# A minibinder against aryl-sulfate sulfotransferase, mutation by mutation

Our starting design was a helical minibinder of 83 residues, resting its third and fourth helices against a largely helical surface. That surface belonged to the target, an aryl-sulfate sulfotransferase from Alphaproteobacteria, or possibly one domain of it.

Target sequence: MIAKHSLTIAGHATSVTIEREFWDEFKSIAESRGVSVNQLVAEIDSTRSGNLSSAIRVFVLREVKGRRAD

Starting design: SERQRIVREVLGDAEVYAELEDFMSESPSPDEERFVIAGLREPERLSPTAIRALRARFRTLAGRGSRPARLLFDLMSRLEAAQ

In silico complex, binder last:
Amino acid sequence: MIAKHSLTIAGHATSVTIEREFWDEFKSIAESRGVSVNQLVAEIDSTRSGNLSSAIRVFVLREVKGRRAD
Amino acid sequence: SERQRIVREVLGDAEVYAELEDFMSESPSPDEERFVIAGLREPERLSPTAIRALRARFRTLAGRGSRPARLLFDLMSRLEAAQ
Repeated sequence: MIAKHSLTIAGHATSVTIEREFWDEFKSIAESRGVSVNQLVAEIDSTRSGNLSSAIRVFVLREVKGRRAD
Repeated sequence: SERQRIVREVLGDAEVYAELEDFMSESPSPDEERFVIAGLREPERLSPTAIRALRARFRTLAGRGSRPARLLFDLMSRLEAAQ
């Protein structure tokens, strides 16, 4: 189920509308890294080239893929 | 692999391929499109979490009337069931 999540990023109110499955995994990733959800969103926001929800989706997909880069 | 067979079974129709090419060529997110294309080529590399998340994404898009998203939703559902 898709839902809206309100956040404050660098002093600005913003929101992310994203599927629950993505958001739950995103929160789990933030927890495993020892950072707040707001911190992780801010990092993604600072480096994204597209809309924020799409950037978060791609981040989650890459993180859970079990990287085979090496 | 079982996943490769499932992907071929769902996507082997020429009409299905044309619909997927339209979806991928018109995607507003090149990185999201690249991930999906890579996953379709090597479905054994998709983690269970990735399959569940993509299924939910394509369910959302299918609810907005995207026929390619409905096909990808069905594909992800079958991959999830096979794991």

All the structures and binding changes here were predicted by computation, and none was observed in an experiment.

The binder's helix 4 supplied much of the interface. Its A53 lay against target F22, and its L54 against target L61. Around them, binder T49, R52 and A56 covered target E19, E21, E25 and V64, while binder R57 formed a salt bridge, and binder T60 a hydrogen bond, with target E19.

From helix 3, binder D31 touched target V58, and binder F35 leaned on target L61 and K65. The binder's loops added hydrogen bonds, from S29 to target S54 and from S47 to the backbone of target V64.

Each variant was made from the best design up to that point, which we will call the reference, and was compared with it.

## R8→E, A53→L and R59→K

The first variant combined R8→E, A53→L and R59→K, and the predicted effect was positive. Where alanine had reached only target F22, leucine also met target E21, L61 and V64, although binder R57 stopped packing against target E19. Binder positions 8 and 59 had no lasting contact before or after. Better filling of a greasy patch is the likely explanation, but the leucine was not tested alone. All three mutations entered the reference.

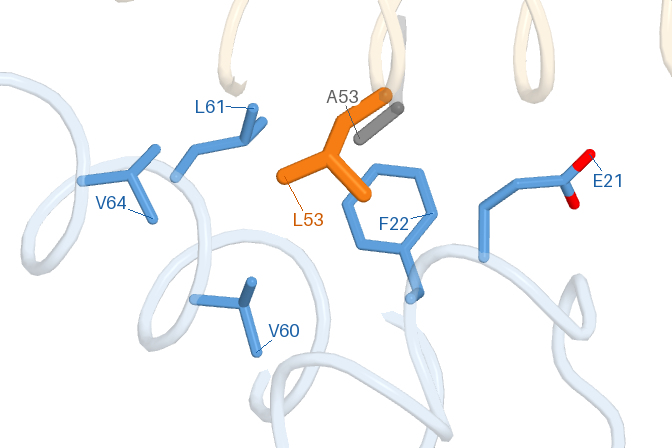
A53→L, with the old side chain in gray, the new one in orange, and target E21, F22, V60, L61 and V64 in blue. Throughout, dashed lines are the polar contacts of just the one model drawn; a bond that most other predictions lack is treated as absent in the text.

## L53→K

L53→K had a strongly negative predicted effect. The variant could not be placed reliably on the target, so we have no new contacts to read. Leucine had sat among mostly nonpolar side chains, and burying a charged amine there would plausibly be costly. The reference kept L53.

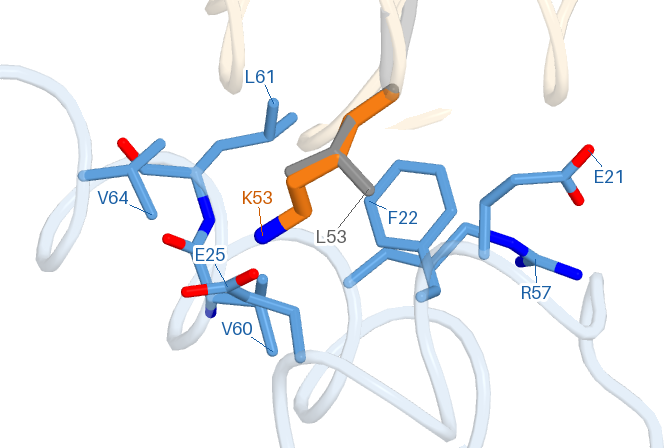
L53→K, laid onto the earlier design's pose, with target E21, F22, E25, R57, V60, L61 and V64.

## R52→Q

For R52→Q, next door on helix 4, the predicted effect was neutral. In the reference this arginine formed a salt bridge with target E25, whereas glutamine found no regular partner. The bridge apparently added little, as is common where water competes for the charges. The reference stood.

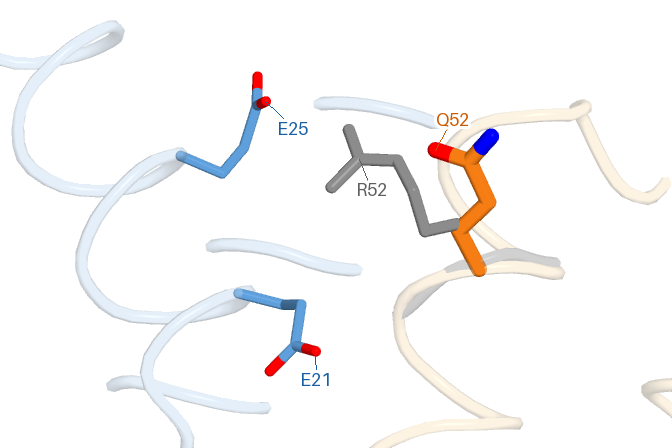
R52→Q beside target E21 and E25.

## F35→S, R52→N and L53→E

Together, F35→S, R52→N and L53→E gave a strongly negative predicted effect, and none was kept. No dependable binding arrangement emerged. Serine removed the ring that had covered target L61 and K65, asparagine removed the charge paired with target E25, and glutamate brought a charge to leucine's nonpolar site. The result echoed L53→K, though we cannot divide the blame.

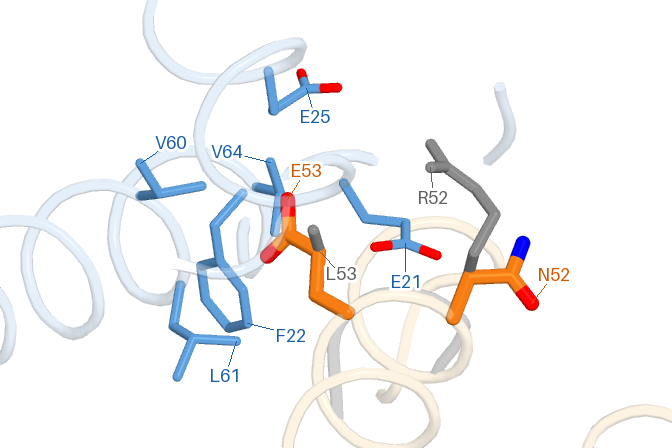
L53→E and R52→N, superimposed on the earlier design's pose, with target E21, F22, E25, V60, L61 and V64.

## D31→G, A56→G and R64→K

With D31→G, A56→G and R64→K, the predicted effect was negative. Binder D31 had rested on target V58 and paired with target R62, while glycine only grazed V58. Binder A56 had sat against target E21, and its replacement just brushed target E19 and E21. Binder position 64 lost a faint contact with target I2. Either the thinner interface or glycine's tendency to loosen helices could account for this, and the variant was set aside.

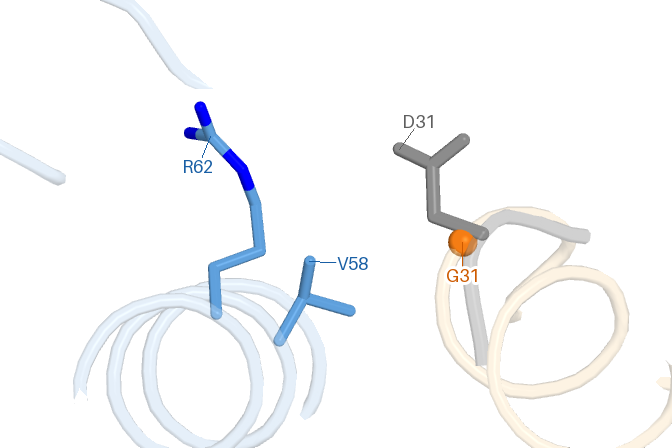
D31→G with target V58 and R62.

## E32→I, F35→Q and T60→K

The predicted effect of E32→I, F35→Q and T60→K was strongly negative. On helix 3, binder E32 had made a hydrogen bond to target S54 and a salt bridge to target R57. Isoleucine could make neither, though it newly reached target F22 and L61. Binder Q35 held on to target L61 but not K65, and binder K60 lay against target I2 in place of threonine's bond to target E19.

Elsewhere, binder D31 let go of target V58 and R62, and binder L53 of target L61. The added nonpolar contact seemingly could not offset these losses, and the reference stayed.

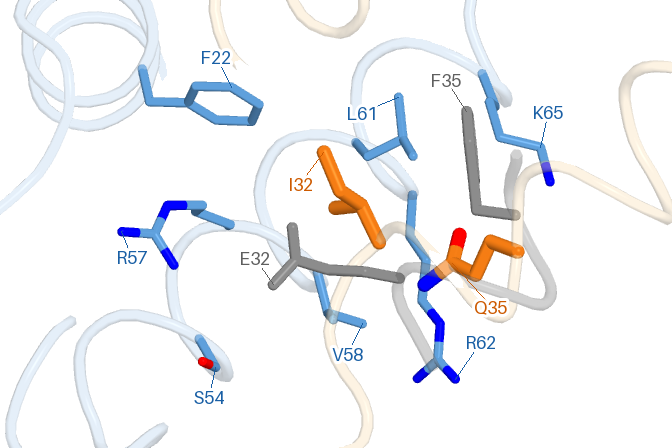
E32→I and F35→Q among target F22, S54, R57, V58, L61, R62 and K65.

## R57→K

On its own, R57→K had a negative predicted effect and was dropped. The binder's arginine had bridged to target E19 and lain against target F22 and R57, despite the latter's like charge. Lysine only skimmed target E19 and F22. Binder T60 also lost its hold on target E19, while binder L53 gained target E25. Charge alone therefore seemed insufficient, and arginine's reach and flat tip may have mattered.

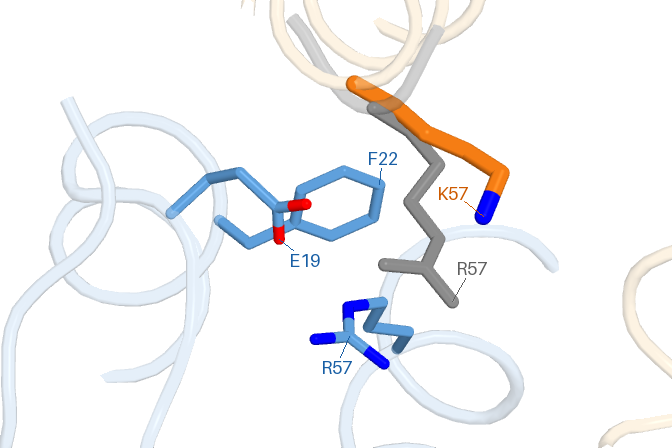
Binder R57→K with target E19, F22 and R57.

## E19→R

Next came E19→R, in the binder's own helix 2, and the predicted effect was positive. Neither side chain engaged the target consistently, so the contacts do not explain the gain. This variant became the reference.

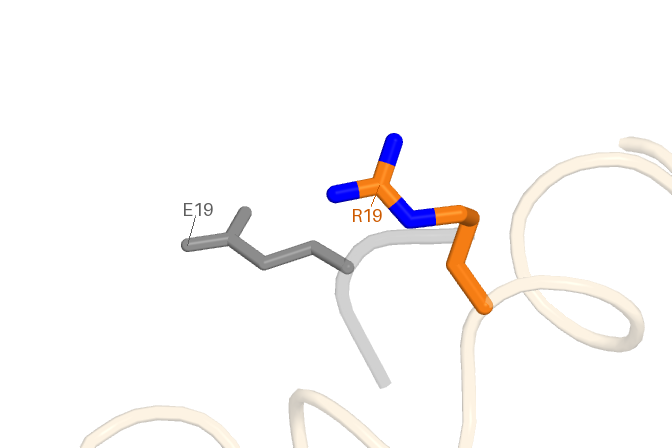
Binder E19→R, with the old binder laid onto the new pose and no target residue near enough to draw.

## E32→H, F35→G and R57→K

Combining E32→H, F35→G and R57→K produced a strongly negative predicted effect. The binder's placement became uncertain. The original side chains had supplied, respectively, a hydrogen bond to target S54, cover for target L61 and K65, and a salt bridge to target E19. Disturbing both interface helices at once was probably too much, and nothing was carried forward.

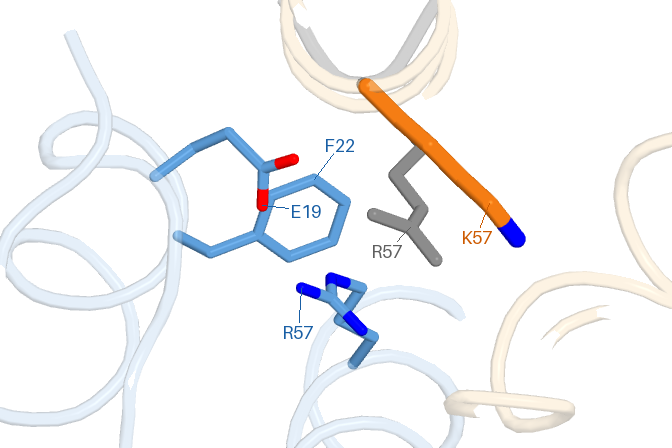
Binder R57→K, overlaid on the earlier design's pose, with target E19, F22 and R57.

## E32→A

The single mutation E32→A was negative in its predicted effect. Glutamate's hydrogen bond to target S54 vanished, alanine made no stable contact, and the binder shifted. Binder S29 lost its own bond to target S54, binder D31 came off target V58, and binder F35 came off target L61. This suggests that E32, which was retained, helped position helix 3 and the preceding loop.

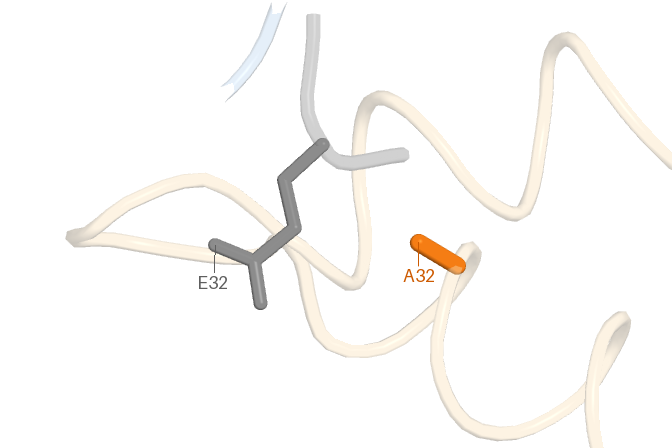
E32→A, with the old binder superimposed on the new pose and no target residue within drawing range.

## D22→R

D22→R left the prediction essentially unchanged, and the reference with it. This position on binder helix 2 had no persistent target contact with either residue. The swap resembled E19→R, so extra positive charge on that helix did not appear to be a general recipe.

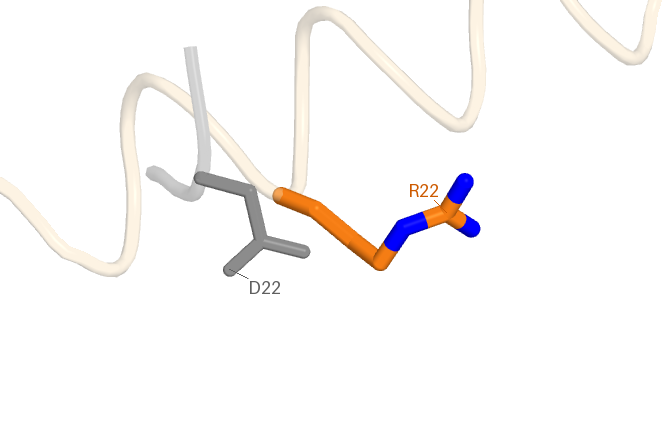
D22→R, with no target residue close enough to show.

## R57→Q

For R57→Q, the predicted effect came out negative. Glutamine stayed against target F22 but gave up the salt bridge to target E19 and the contact with target R57. Any relief from separating like charges apparently failed to compensate in this design, and arginine remained.

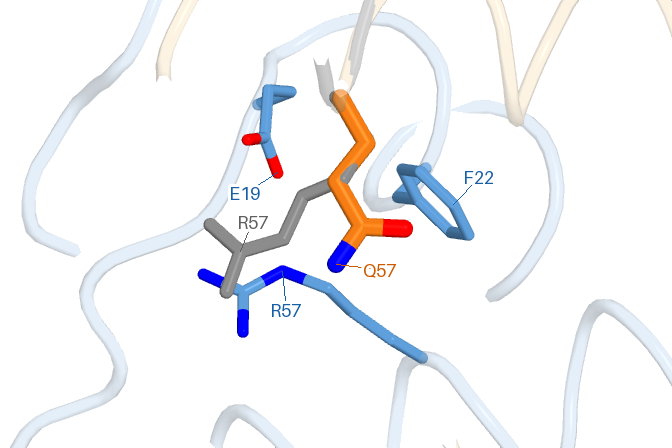
Binder R57→Q with target E19, F22 and R57.

## A14→P, P28→M and L71→V

A variant carrying A14→P, P28→M and L71→V had a positive predicted effect. In the binder's loop, P28 had brushed target S54, while methionine made no sustained contact. Binder positions 14 and 71, in helices 2 and 5, made none before or after. The binder's own shape or flexibility may have changed, but the contacts offer no explanation and single out no mutation. All three passed into the reference.

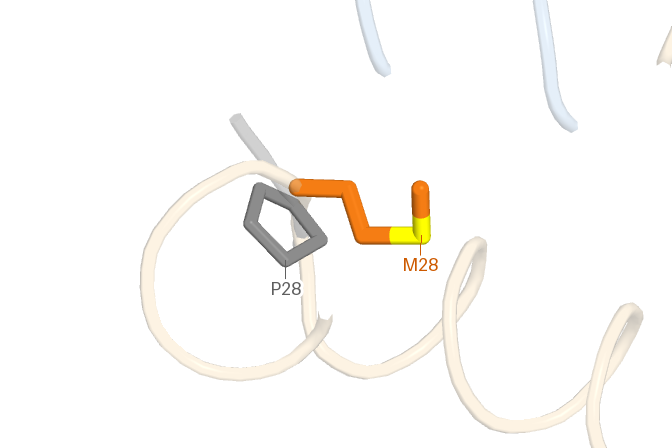
P28→M, with no target residue near enough to appear.

## F35→V, L53→F and T60→H

When F35→V, L53→F and T60→H came together, the predicted effect was strongly negative. Binder V35 retained target L61 but lost K65. Binder F53 picked up target E25 and V60 while losing L61, and binder H60 kept target I2 but not E19. The ring at 53 may have fitted less well than leucine, although either accompanying mutation could have done the damage. The reference was unchanged.

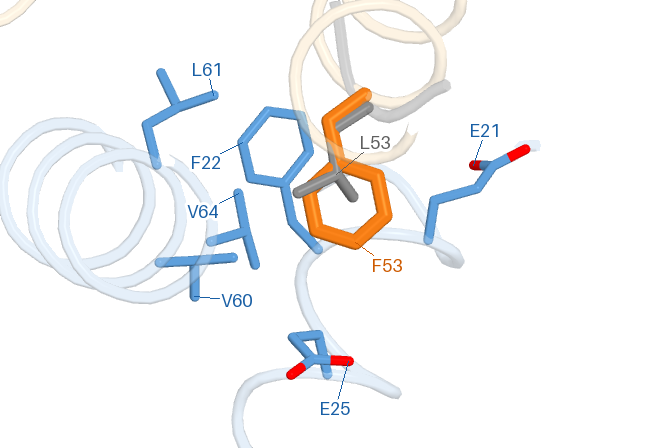
L53→F among target E21, F22, E25, V60, L61 and V64.

## S29→H, F35→Y and A56→R

S29→H, F35→Y and A56→R yielded a negative predicted effect and were not adopted. Yet each made a new polar contact. Binder H29 bonded to target S49 while merely resting on S54, binder Y35 kept the ring's packing and bonded to the backbone of target L61, and binder R56 added a salt bridge to target E21.

Meanwhile, binder E32 lost its bond to target S54 and its contact with V58, and binder T60 slipped off target E19. The new bonds may have been worth less than the contacts that disappeared.

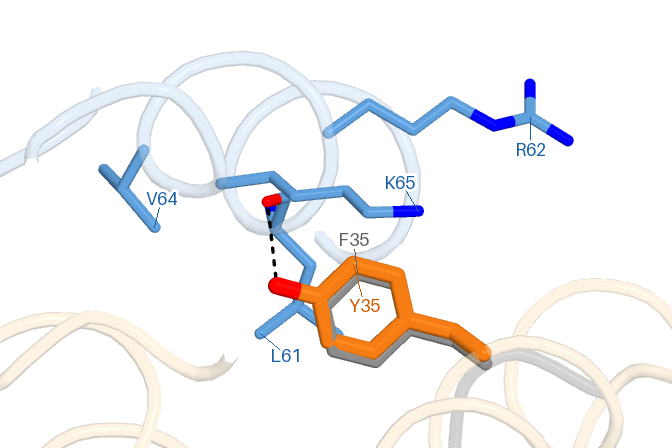
F35→Y with target L61, R62, V64 and K65.

## L46→N, L54→T and R57→Q

For L46→N, L54→T and R57→Q, the predicted effect was negative by a wide margin. Binder loop position 46 had no settled target contact either way. Binder T54 scarcely reached target L61, where leucine had packed, and binder Q57 only grazed target E19, F22 and R57. Binder T60 lost target E19, though binder E32 gained packing on target S54 and a salt bridge to target R57. Making two leucines polar may have weakened both interface and fold. The reference held.

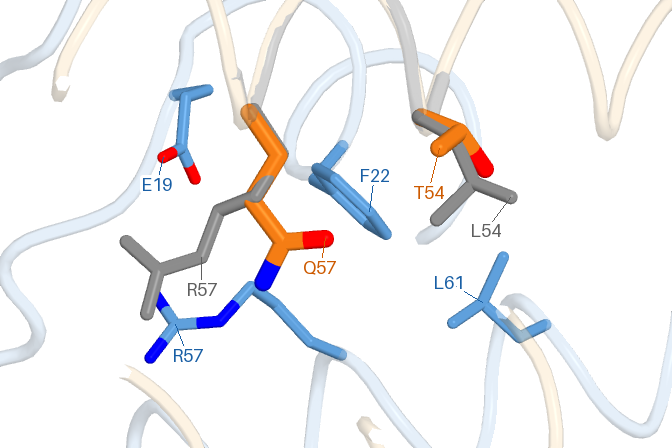
Binder R57→Q and L54→T with target E19, F22, R57 and L61.

## R57→Q in the updated reference

R57→Q was then made alone in the binder carrying P14, M28 and V71, and its predicted effect was roughly neutral. Glutamine rested against target E19 without a salt bridge, and binder S29 lost its bond to target S54. Binder E32, however, again gained packing on target S54 and a salt bridge with target R57, which may have compensated.

The cost of this mutation thus seemed to depend on its background, and the previous variant's large drop probably involved one or both leucine mutations. The reference kept arginine.

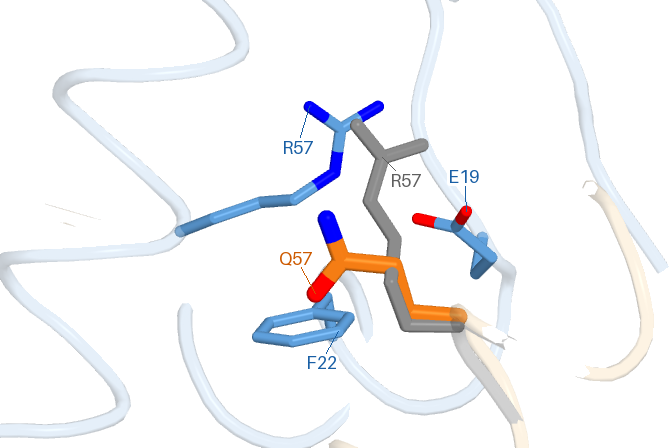
Binder R57→Q alongside target E19, F22 and R57.

## The design with R8→E, A14→P, E19→R, P28→M, A53→L, R59→K and L71→V

The best design overall was the reference established by A14→P, P28→M and L71→V.

Final design: SERQRIVEEVLGDPEVYARLEDFMSESMSPDEERFVIAGLREPERLSPTAIRLLRARFKTLAGRGSRPARVLFDLMSRLEAAQ

Relative to the start, the predicted effect of its seven mutations was strongly positive, and its interface was modelled with confidence. Of the new residues, only L53 made steady contact with the target.

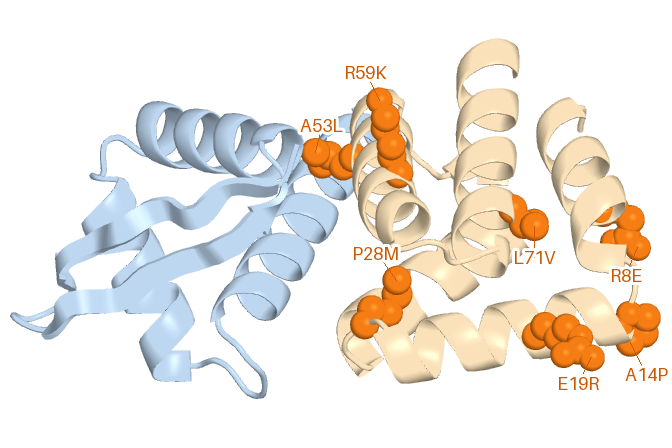
The whole final complex, with the target in pale blue, the binder in pale orange and the side chains that differ from the start as orange spheres.

## What this target wants from a binder

The predictions favored a nonpolar center over target F22, L61 and V64. That meant leucine at binder positions 53 and 54 and phenylalanine at 35, although 35 and 54 were changed only alongside other positions.

Around that center, they favored well-placed polar side chains: binder E32 and S29 bonding to target S54, and binder D31 pairing with target R62. At binder position 57, arginine facing target E19 was the most dependable choice, since lysine fell short and glutamine matched it in only one background. Small residues, binder A56 and T60, lined the edge. Binder S47 and T49 held target V64 but were never varied.

The predictions argued most directly against lysine at binder position 53 and against trimming E32 to alanine. Combined mutations also cautioned against glutamate or phenylalanine at 53, smaller or more polar residues at 35 and 54, and glycines in the interface helices. Extra hydrogen bonds and salt bridges did not guarantee better predicted binding, and the favored designs filled the nonpolar patch while preserving the polar anchors around it.